# Design review: a nanobody against ribonuclease VapC

The nanobody covered a largely helical surface of ribonuclease VapC from Actinomycetota, where leucine, valine and proline side chains lay among charged residues. All structures and effects described here were computed, not measured by experiment.

Target sequence: MNDYVIDASALVLALAGKTKAADRLRARLPGMRRHAPHLIDAEVGNVLRRHELAGLISTREAETAVRVASLLIDDRYPHVGILARRAWTLRHAMTFYDALYVALASNLDIPLLTGDARLSRAPGLICQAELV

Starting nanobody (VHH): EVQLVESGGGLVQPGGSLRLSCAASGFTEDMYVIGWFRQAPGQEREFVAAILMSKGNTDYSDSAEGRFTISRDNAKNTVYLQMNSLKPEDTGVYFCARLDFLLLEGEYDVWGQGTQVTVSS

Co-folded model of the target and the binder:
């Protein structure tokens, strides 16, 4: 089983992406165990909302994607306490939202799967990052 | 050919219970979602519950949470919806549907015929 922390950008790519990268990511999902802070649900919902408002997906597609996104997270983590404190130490290198995913990946000693090229190349990352 | 067949509907009094079954055939992988939906007369079809067949992760509508339980038996390729504490508002035709996660459309692509659930005194 390949364990990854997955962020909202990667998850939305799998759910709604129409690129070859999205196709390759979807083909990997069966062999993957996906970890995220509880924040993932709010971030995915907000991204899908923006996609619908922009006309990139239909209302029906967005509603389905929100529910499927919920099913695809295998383990969720509270982001208060230890995780929040470690994420706080990263606040000068990245947003606090990104820091939560990076801190989780570091705490679990597993890679971060992200669709955000800027995050995957951020200087001073404390985890392995894989750009999808 | 992929097919879904619902069974277990019927007439029940308020507060009663029913267990619906969704028998799946023609499936070769388990990276898909089975969802239950319901439709009352004059209303749009609404989501009730879903299960990821590969791992058993579940999701429920607000109206179903706490009262309904979705479960699976992968050996029989069957999904169940246990409905407890039924209310007249639960009356409708219940459909199961498949979403193949590897499809690009992100929509449920196979639907069963439906089974009638009536909650009435």
């Amino acid at each position: 089983m390949n364990d990854y922390v997955i962020d909202a950008s990667a998850l939305v790519l799998a759910l709604a992406g129409k690129t070859k990268a999205a196709d390759r990511l979807r083909a990997r999902l069966p062999g993957m165990r996906r970890h995220a802070p509880h924040l993932i649900d709010a971030e995915v919902g907000n991204v899908l909302r923006r996609h619908e408002l922009a006309g990139l997906i239909s209302t029906r597609e967005a509603e389905t994607a929100v529910r499927v996104a919920s099913l695809l997270i295998d383990d969720r983590y509270p982001h208060v306490g230890i995780l929040a404190r470690r994420a706080w130490t990263l606040r000068h290198a990245m947003t606090f939202y990104d820091a939560l995913y990076v801190a989780l990946a570091s705490n679990l000693d597993i890679p971060l799967l992200t669709g955000d090229a800027r995050l995957s190349r951020a200087p001073g990352l404390i985890c392995q990052a894989e750009l999808v | 050919e992929v097919q879904l067949v619902e069974s277990g509907g019927g007439l029940v009094q308020p507060g009663g219970s029913l267990r619906l079954s969704c028998a799946a055939s023609g499936f070769t992988e388990d990276m898909y979602v089975i969802g239950w939906f319901r439709q009352a007369p004059g209303q749009e079809r609404e989501f009730v519950a879903a299960i990821l067949m590969s791992k058993g992760n579940t999701d429920y509508s607000d109206s179903a949470e706490g009262r309904f339980t979705i479960s699976r038996d992968n050996a029989k390729n069957t999904v169940y919806l246990q409905m407890n504490s039924l209310k007249p508002e639960d009356t409708g035709v219940y459909f199961c549907a498949r979403l193949d996660f590897l499809l690009l459309e992100g929509e449920y692509d196979v639907w069963g015929q439906g089974t009638q659930v009536t909650v009435s005194s």

Numbering is sequential along each chain and follows no antibody scheme. In the starting model, binder M31 and V33 in CDR1 rested on the target, the former on L29 and P30 and the latter on L71. CDR2 met target M32, R67, L71 and D74, and framework residue F47 lay against target R67. CDR3 reached target L15, R26, L29, R60, T64, V68 and L72.

Each candidate was made from, and compared with, the parent sequence, meaning the best design up to that point.

## F101D/L104D

The F101D/L104D variant was predicted to bind the target far worse. In the parent's CDR3, F101 lay among target L15, L29, V68 and L72, whereas L104 had no consistent partner. The variant could not be placed reliably on the target. Putting a carboxylate into that nonpolar patch was the likely cost, although the paired mutations could not be judged separately.

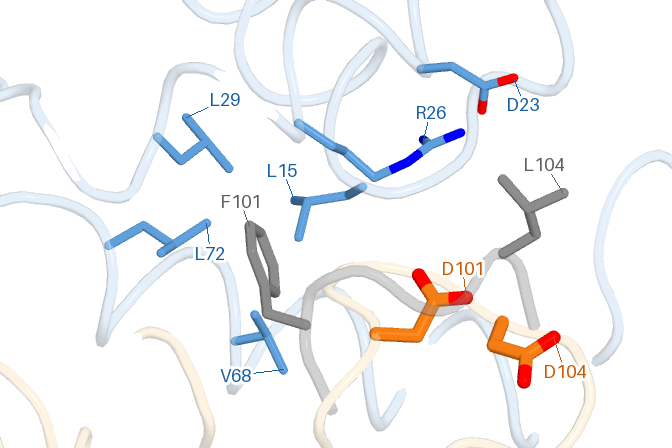
F101D/L104D laid onto the parent's pose, with old side chains in gray, new ones in orange and target L15, D23, R26, L29, V68 and L72 in blue. Each close-up shows one of several predicted models, with close polar atoms joined by dashes; the description keeps to bonds found in a majority of the models.

## A50Y

A50Y appeared highly detrimental to predicted binding. The small alanine in CDR2 had only grazed target L71, and with tyrosine there, no dependable model of the complex emerged. A light contact need not mean spare room, and the aromatic ring probably could not fit between the two proteins.

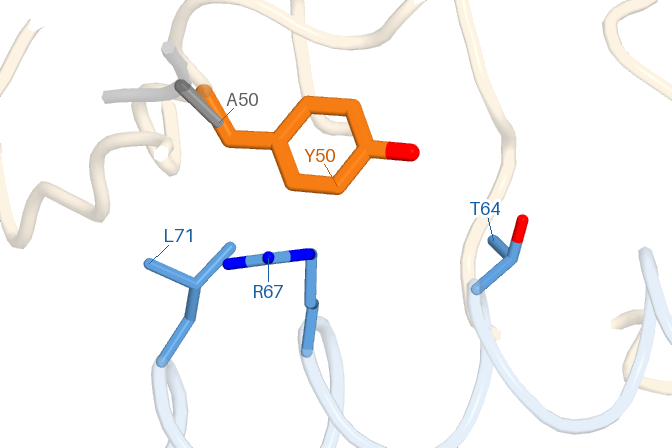
A50Y near target T64, R67 and L71.

## G106P

G106P appeared to improve modelled binding to the target and was carried forward. Glycine in CDR3 had just brushed target T64, while proline settled against target E61 and A65. Binder Y108 also gained contact with target T64, although binder F101 lost target L29. The benefit plausibly came from adding nonpolar surface where glycine offered no side chain.

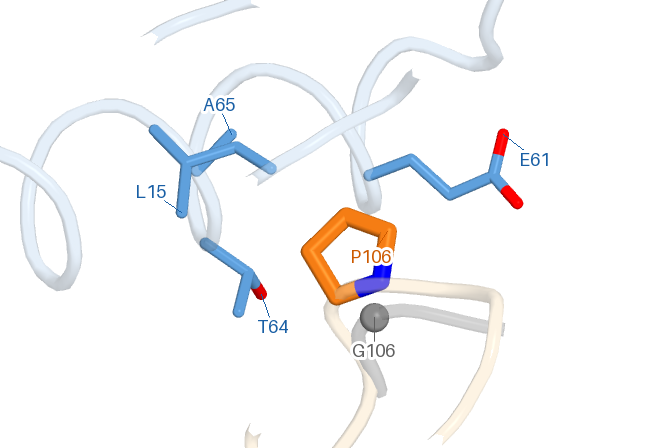
G106P beside target L15, E61, T64 and A65.

## T58W

Compared with the parent sequence, T58W produced looser predicted binding. Threonine and tryptophan both made only marginal contact with target L71, so the large ring added no useful packing. Its binder neighbor D59 meanwhile lost contact with that leucine, suggesting that the bulk disturbed this stretch of CDR2.

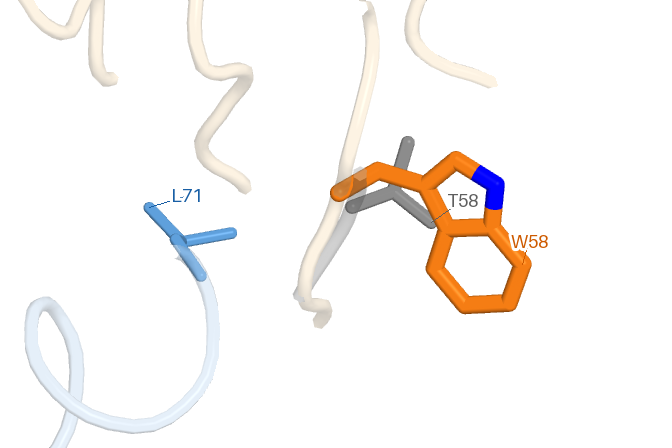
T58W with target L71.

## N57K

The modelled interaction of the N57K variant kept roughly the strength of the parent's. Asparagine had rested on target L71 and hydrogen-bonded to its backbone and to target D74. Lysine gave up those bonds, lay against target D74 and approached the like charge of target R76. The contacts did not explain why this cost so little. The parent retained N57.

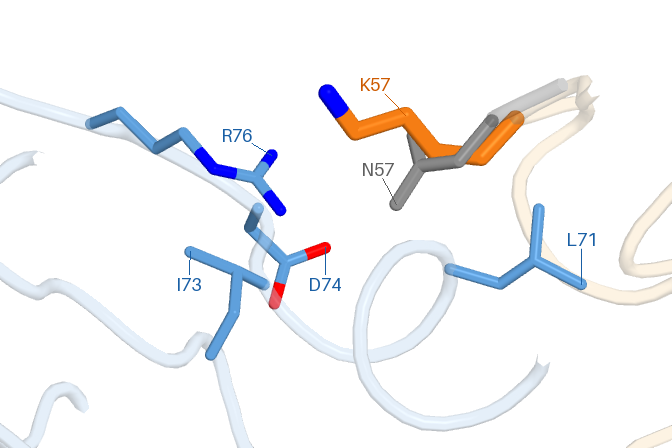
N57K among target L71, I73, D74 and R76.

## E107D

Introducing E107D brought no clear shift in predicted binding. Glutamate in CDR3 had formed a salt bridge with target R60 while sitting near the negative charge of target E61. The shorter aspartate preserved the bridge, as might be expected of a conservative exchange, and was not adopted.

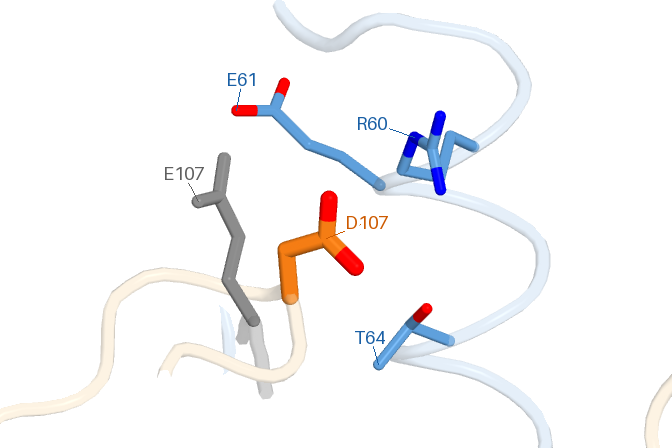
E107D near target R60, E61 and T64.

## D59S

The D59S variant was expected to bind the target worse. Aspartate in CDR2 had paired with target R67 and leaned on target L71. Serine kept the leucine contact but had no charge to offer the arginine. Loss of the salt bridge was the simplest explanation, and renewed contact between binder F101 and target L29 did not make up for it.

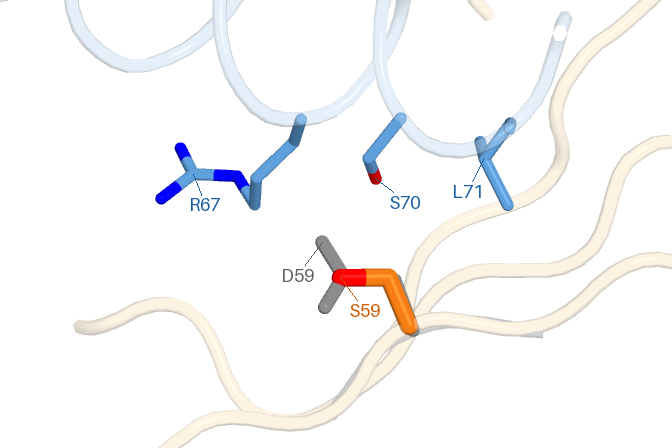
D59S beside target R67, S70 and L71.

## V33W

V33W appeared severely detrimental to computed binding. Valine in CDR1 had sat directly against target L71, which was also flanked by several CDR2 side chains. The tryptophan variant found no convincing bound arrangement, probably because a space suited to valine could not take an indole ring.

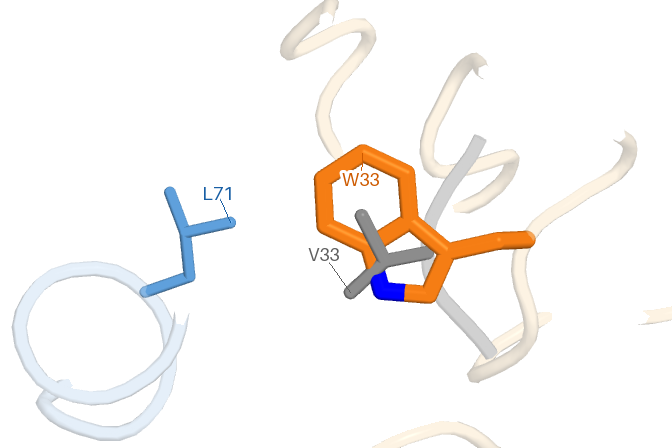
V33W with target L71.

## K55W/F101R

K55W/F101R appeared to impair predicted binding greatly. Binder K55 had made a salt bridge with target D74 and a hydrogen bond to the backbone of target M32, despite the nearby positive charge of target R34. Binder F101 had rested on target V68 and L72. The variant's position on the target was too uncertain to assign new contacts. Removing the charge pair, placing arginine against nonpolar residues, or both could have been responsible.

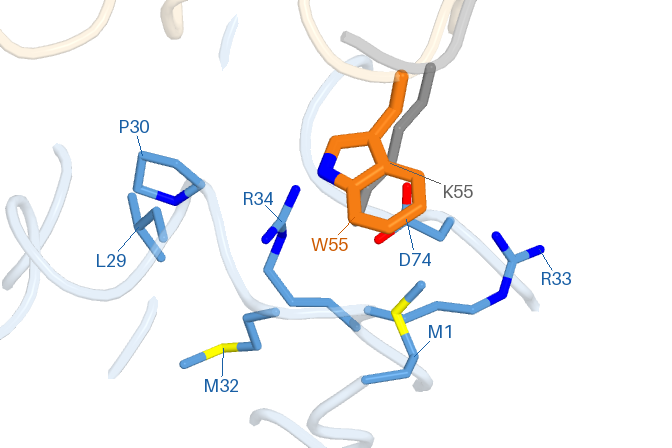
K55W near target L29, P30, M32, R33, R34 and D74.

## E107R

Set against the parent sequence, E107R produced about equivalent modelled binding and was not kept. The charge reversal removed the salt bridge to target R60 and left arginine skimming target T64. Binder E105 also lost its bridge to target K18. These pairs may have contributed little, or relief of the repulsion from target E61 may have offset their loss.

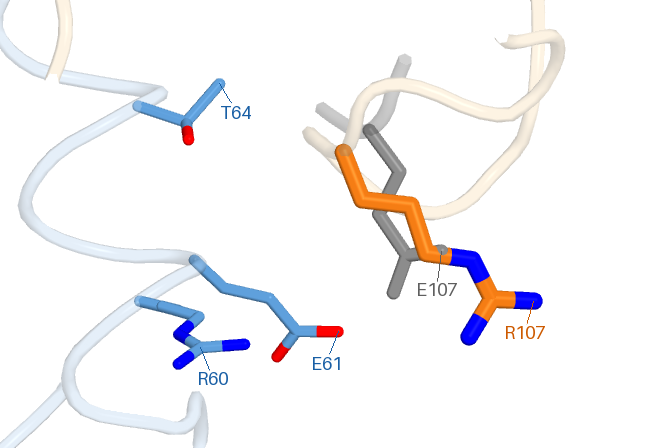
E107R beside target R60, E61 and T64.

## V33E/E107L

The predicted interaction of the V33E/E107L variant lost much of the parent's strength. Binder V33 had contacted target L71 and binder E107 had paired with target R60, but the variant gave no trustworthy complex to compare. Because position 107 had tolerated even a charge reversal, suspicion fell on the new glutamate facing the target's leucine. Neither mutation was tested alone, however.

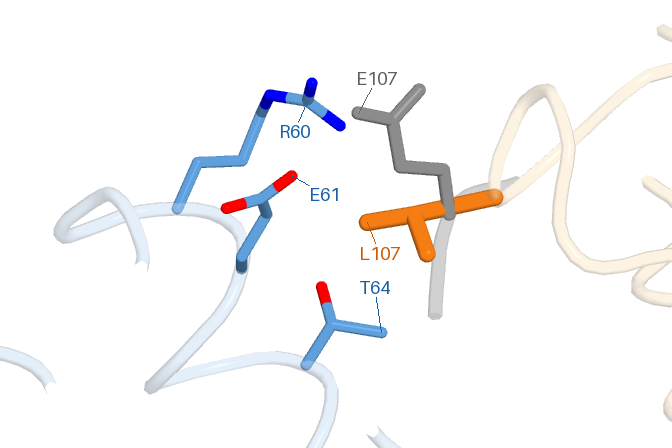
E107L with target R60, E61 and T64.

## F101Q

Introducing F101Q led to a decline in predicted binding. The phenylalanine's contacts with target V68 and L72 disappeared, and glutamine made only a glancing approach to target R26. The salt bridge between binder E105 and target K18 was also lost. As a single mutation, this gave more direct support to the idea that position 101 needed a nonpolar side chain.

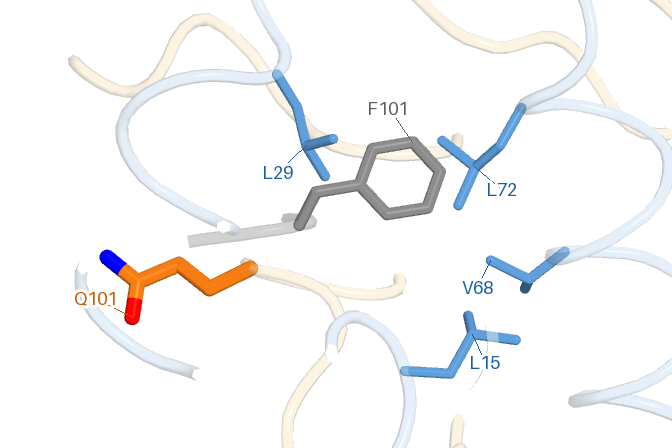
F101Q near target L15, L29, V68 and L72.

## M31F

The M31F variant was predicted to bind the target far better and became the parent sequence, with P106 already in place. Phenylalanine kept the methionine's contacts with target L29 and P30 and also reached target L72. The broad, rigid ring probably filled the space between these nonpolar residues more completely than the flexible methionine had.

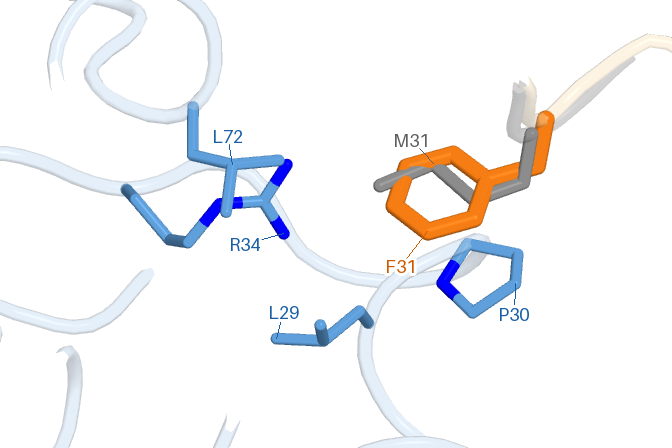
M31F among target L29, P30, R34 and L72.

## F31N

F31N appeared detrimental to modelled binding, so F31 stayed. Asparagine held on to target P30 but no longer reached target L29 or L72, and binder F101 lost contact with target V68. A short polar side chain seemed poorly suited to the patch that the ring had covered.

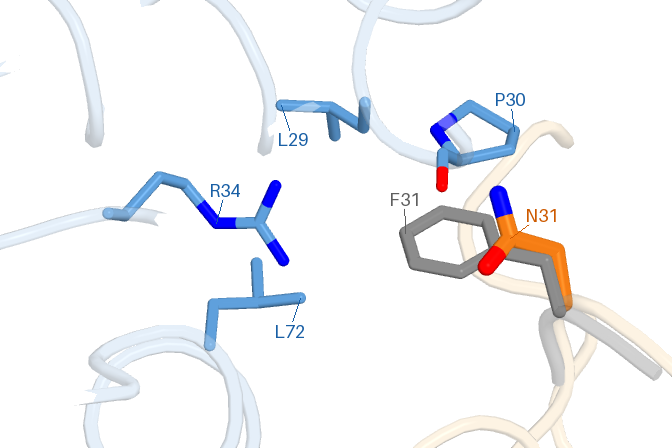
F31N with target L29, P30, R34 and L72.

## P106V

P106V appeared to improve predicted binding and was taken into the parent sequence. Proline had lain against target E61 and A65, whereas valine contacted target L15, T64 and A65. Its branched side chain thus traded an acidic neighbor for less polar ones. The progression from glycine through proline to valine suggested that nonpolar fit mattered more here than the backbone rigidity peculiar to proline.

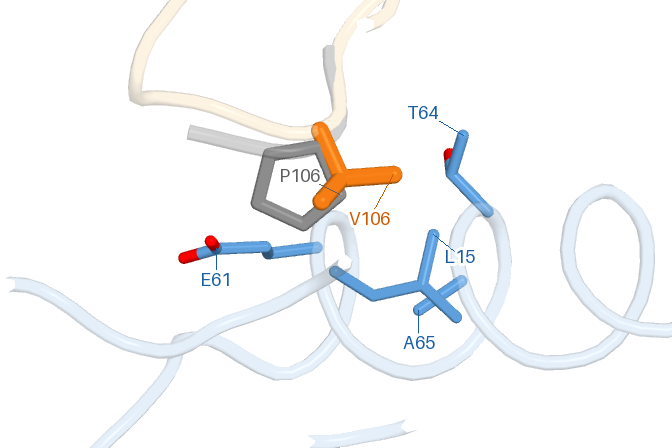
P106V beside target L15, E61, T64 and A65.

## F101L/L104P

Relative to the parent sequence, F101L/L104P produced tighter computed binding, and both mutations were carried forward. In that parent, binder F101 contacted target L15, V68 and L72, of which leucine kept only L72. Binder L104 had lightly touched target L15, K18, D23 and R26. Proline remained a light contact, leaving target D23 and approaching target A16 and G17, while binder V106 gained packing against target A16.

Proline may have reshaped CDR3 favorably while leucine kept position 101 nonpolar. Neither mutation was examined alone, so the gain belonged to the pair.

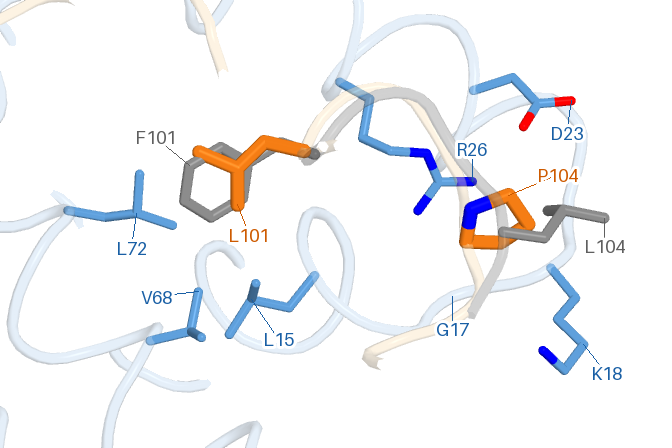
F101L/L104P with target L15, G17, K18, D23, R26, V68 and L72.

## L102W

The interaction made by the L102W variant was predicted to keep about the parent's strength. Leucine had scarcely reached target R26 and P30, while tryptophan lay against target A27 and P30. Binder P104 gained packing on target K18 and binder V106 on target V68, but binder L101 lost target L72. These changes may have cancelled out, and L102 was retained.

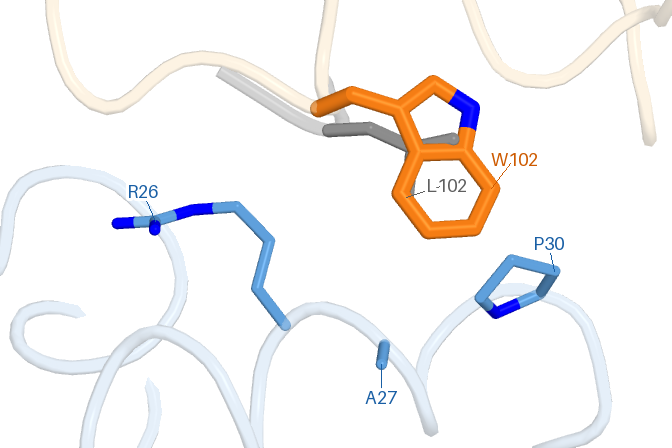
L102W near target R26, A27 and P30.

## M53R

Introducing M53R gave no appreciable shift in expected binding. Neither methionine nor arginine at this CDR2 position made a persistent contact with the target, which probably explained why the added charge was tolerated. The parent sequence was unchanged.

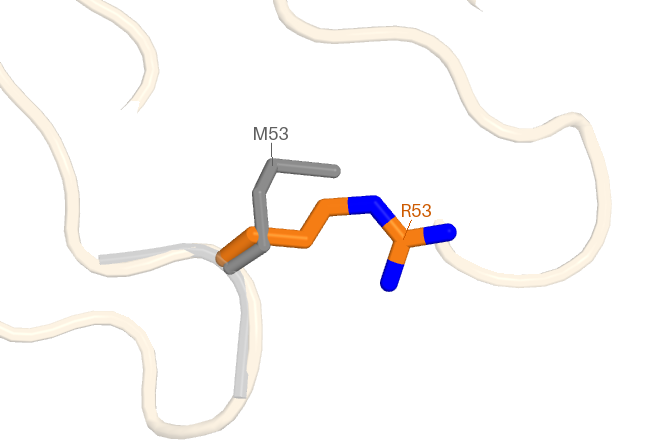
M53R, with no target residue close enough to be drawn.

## The resulting design

The best design overall was the F101L/L104P candidate, which carried M31F/F101L/L104P/G106V relative to the start. It was predicted to bind far better than the starting nanobody, and its interface was modelled with confidence.

Final nanobody: EVQLVESGGGLVQPGGSLRLSCAASGFTEDFYVIGWFRQAPGQEREFVAAILMSKGNTDYSDSAEGRFTISRDNAKNTVYLQMNSLKPEDTGVYFCARLDLLLPEVEYDVWGQGTQVTVSS

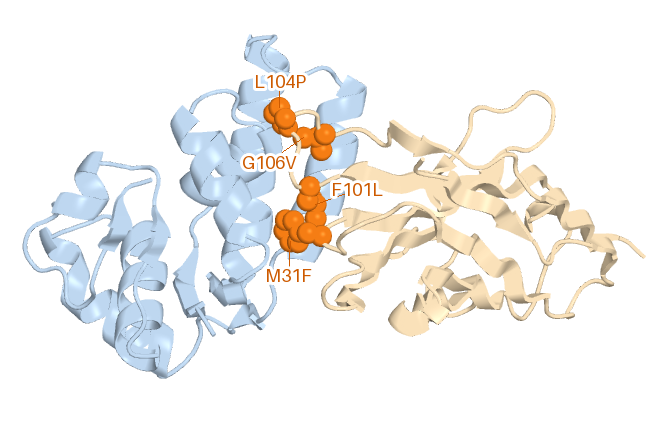
The whole final complex, with the target in pale blue, the binder in pale orange and the side chains that differ from the start as orange spheres.

## What this target wants from a binder

The predictions favored nonpolar coverage of the target's helical surface. Binder position 31 did best with phenylalanine spanning target L29, P30 and L72, and position 106 with a compact valine against target L15, A16, T64 and A65. Binder position 101 favored a hydrophobic side chain on target L72, either phenylalanine or, together with P104, leucine. Binder L99 and Y108 completed this region at target V68 and T64, respectively, but were never varied.

Around target L71, the models favored keeping the binder's small V33 and A50, along with T58 and an acidic D59 to pair with target R67. Binder K55 and N57 supplied polar contacts to target D74 and the nearby backbone, although N57 tolerated lysine and K55 was never changed alone. The single mutations at binder positions 53, 102 and 107 made little difference.

The predictions argued against bulky aromatics at binder positions 33, 50 and 58, against removing the charge at 59, and against polar side chains at 31 and 101. Charged residues at 33 and 101 also looked best avoided, although that evidence came only from paired mutations.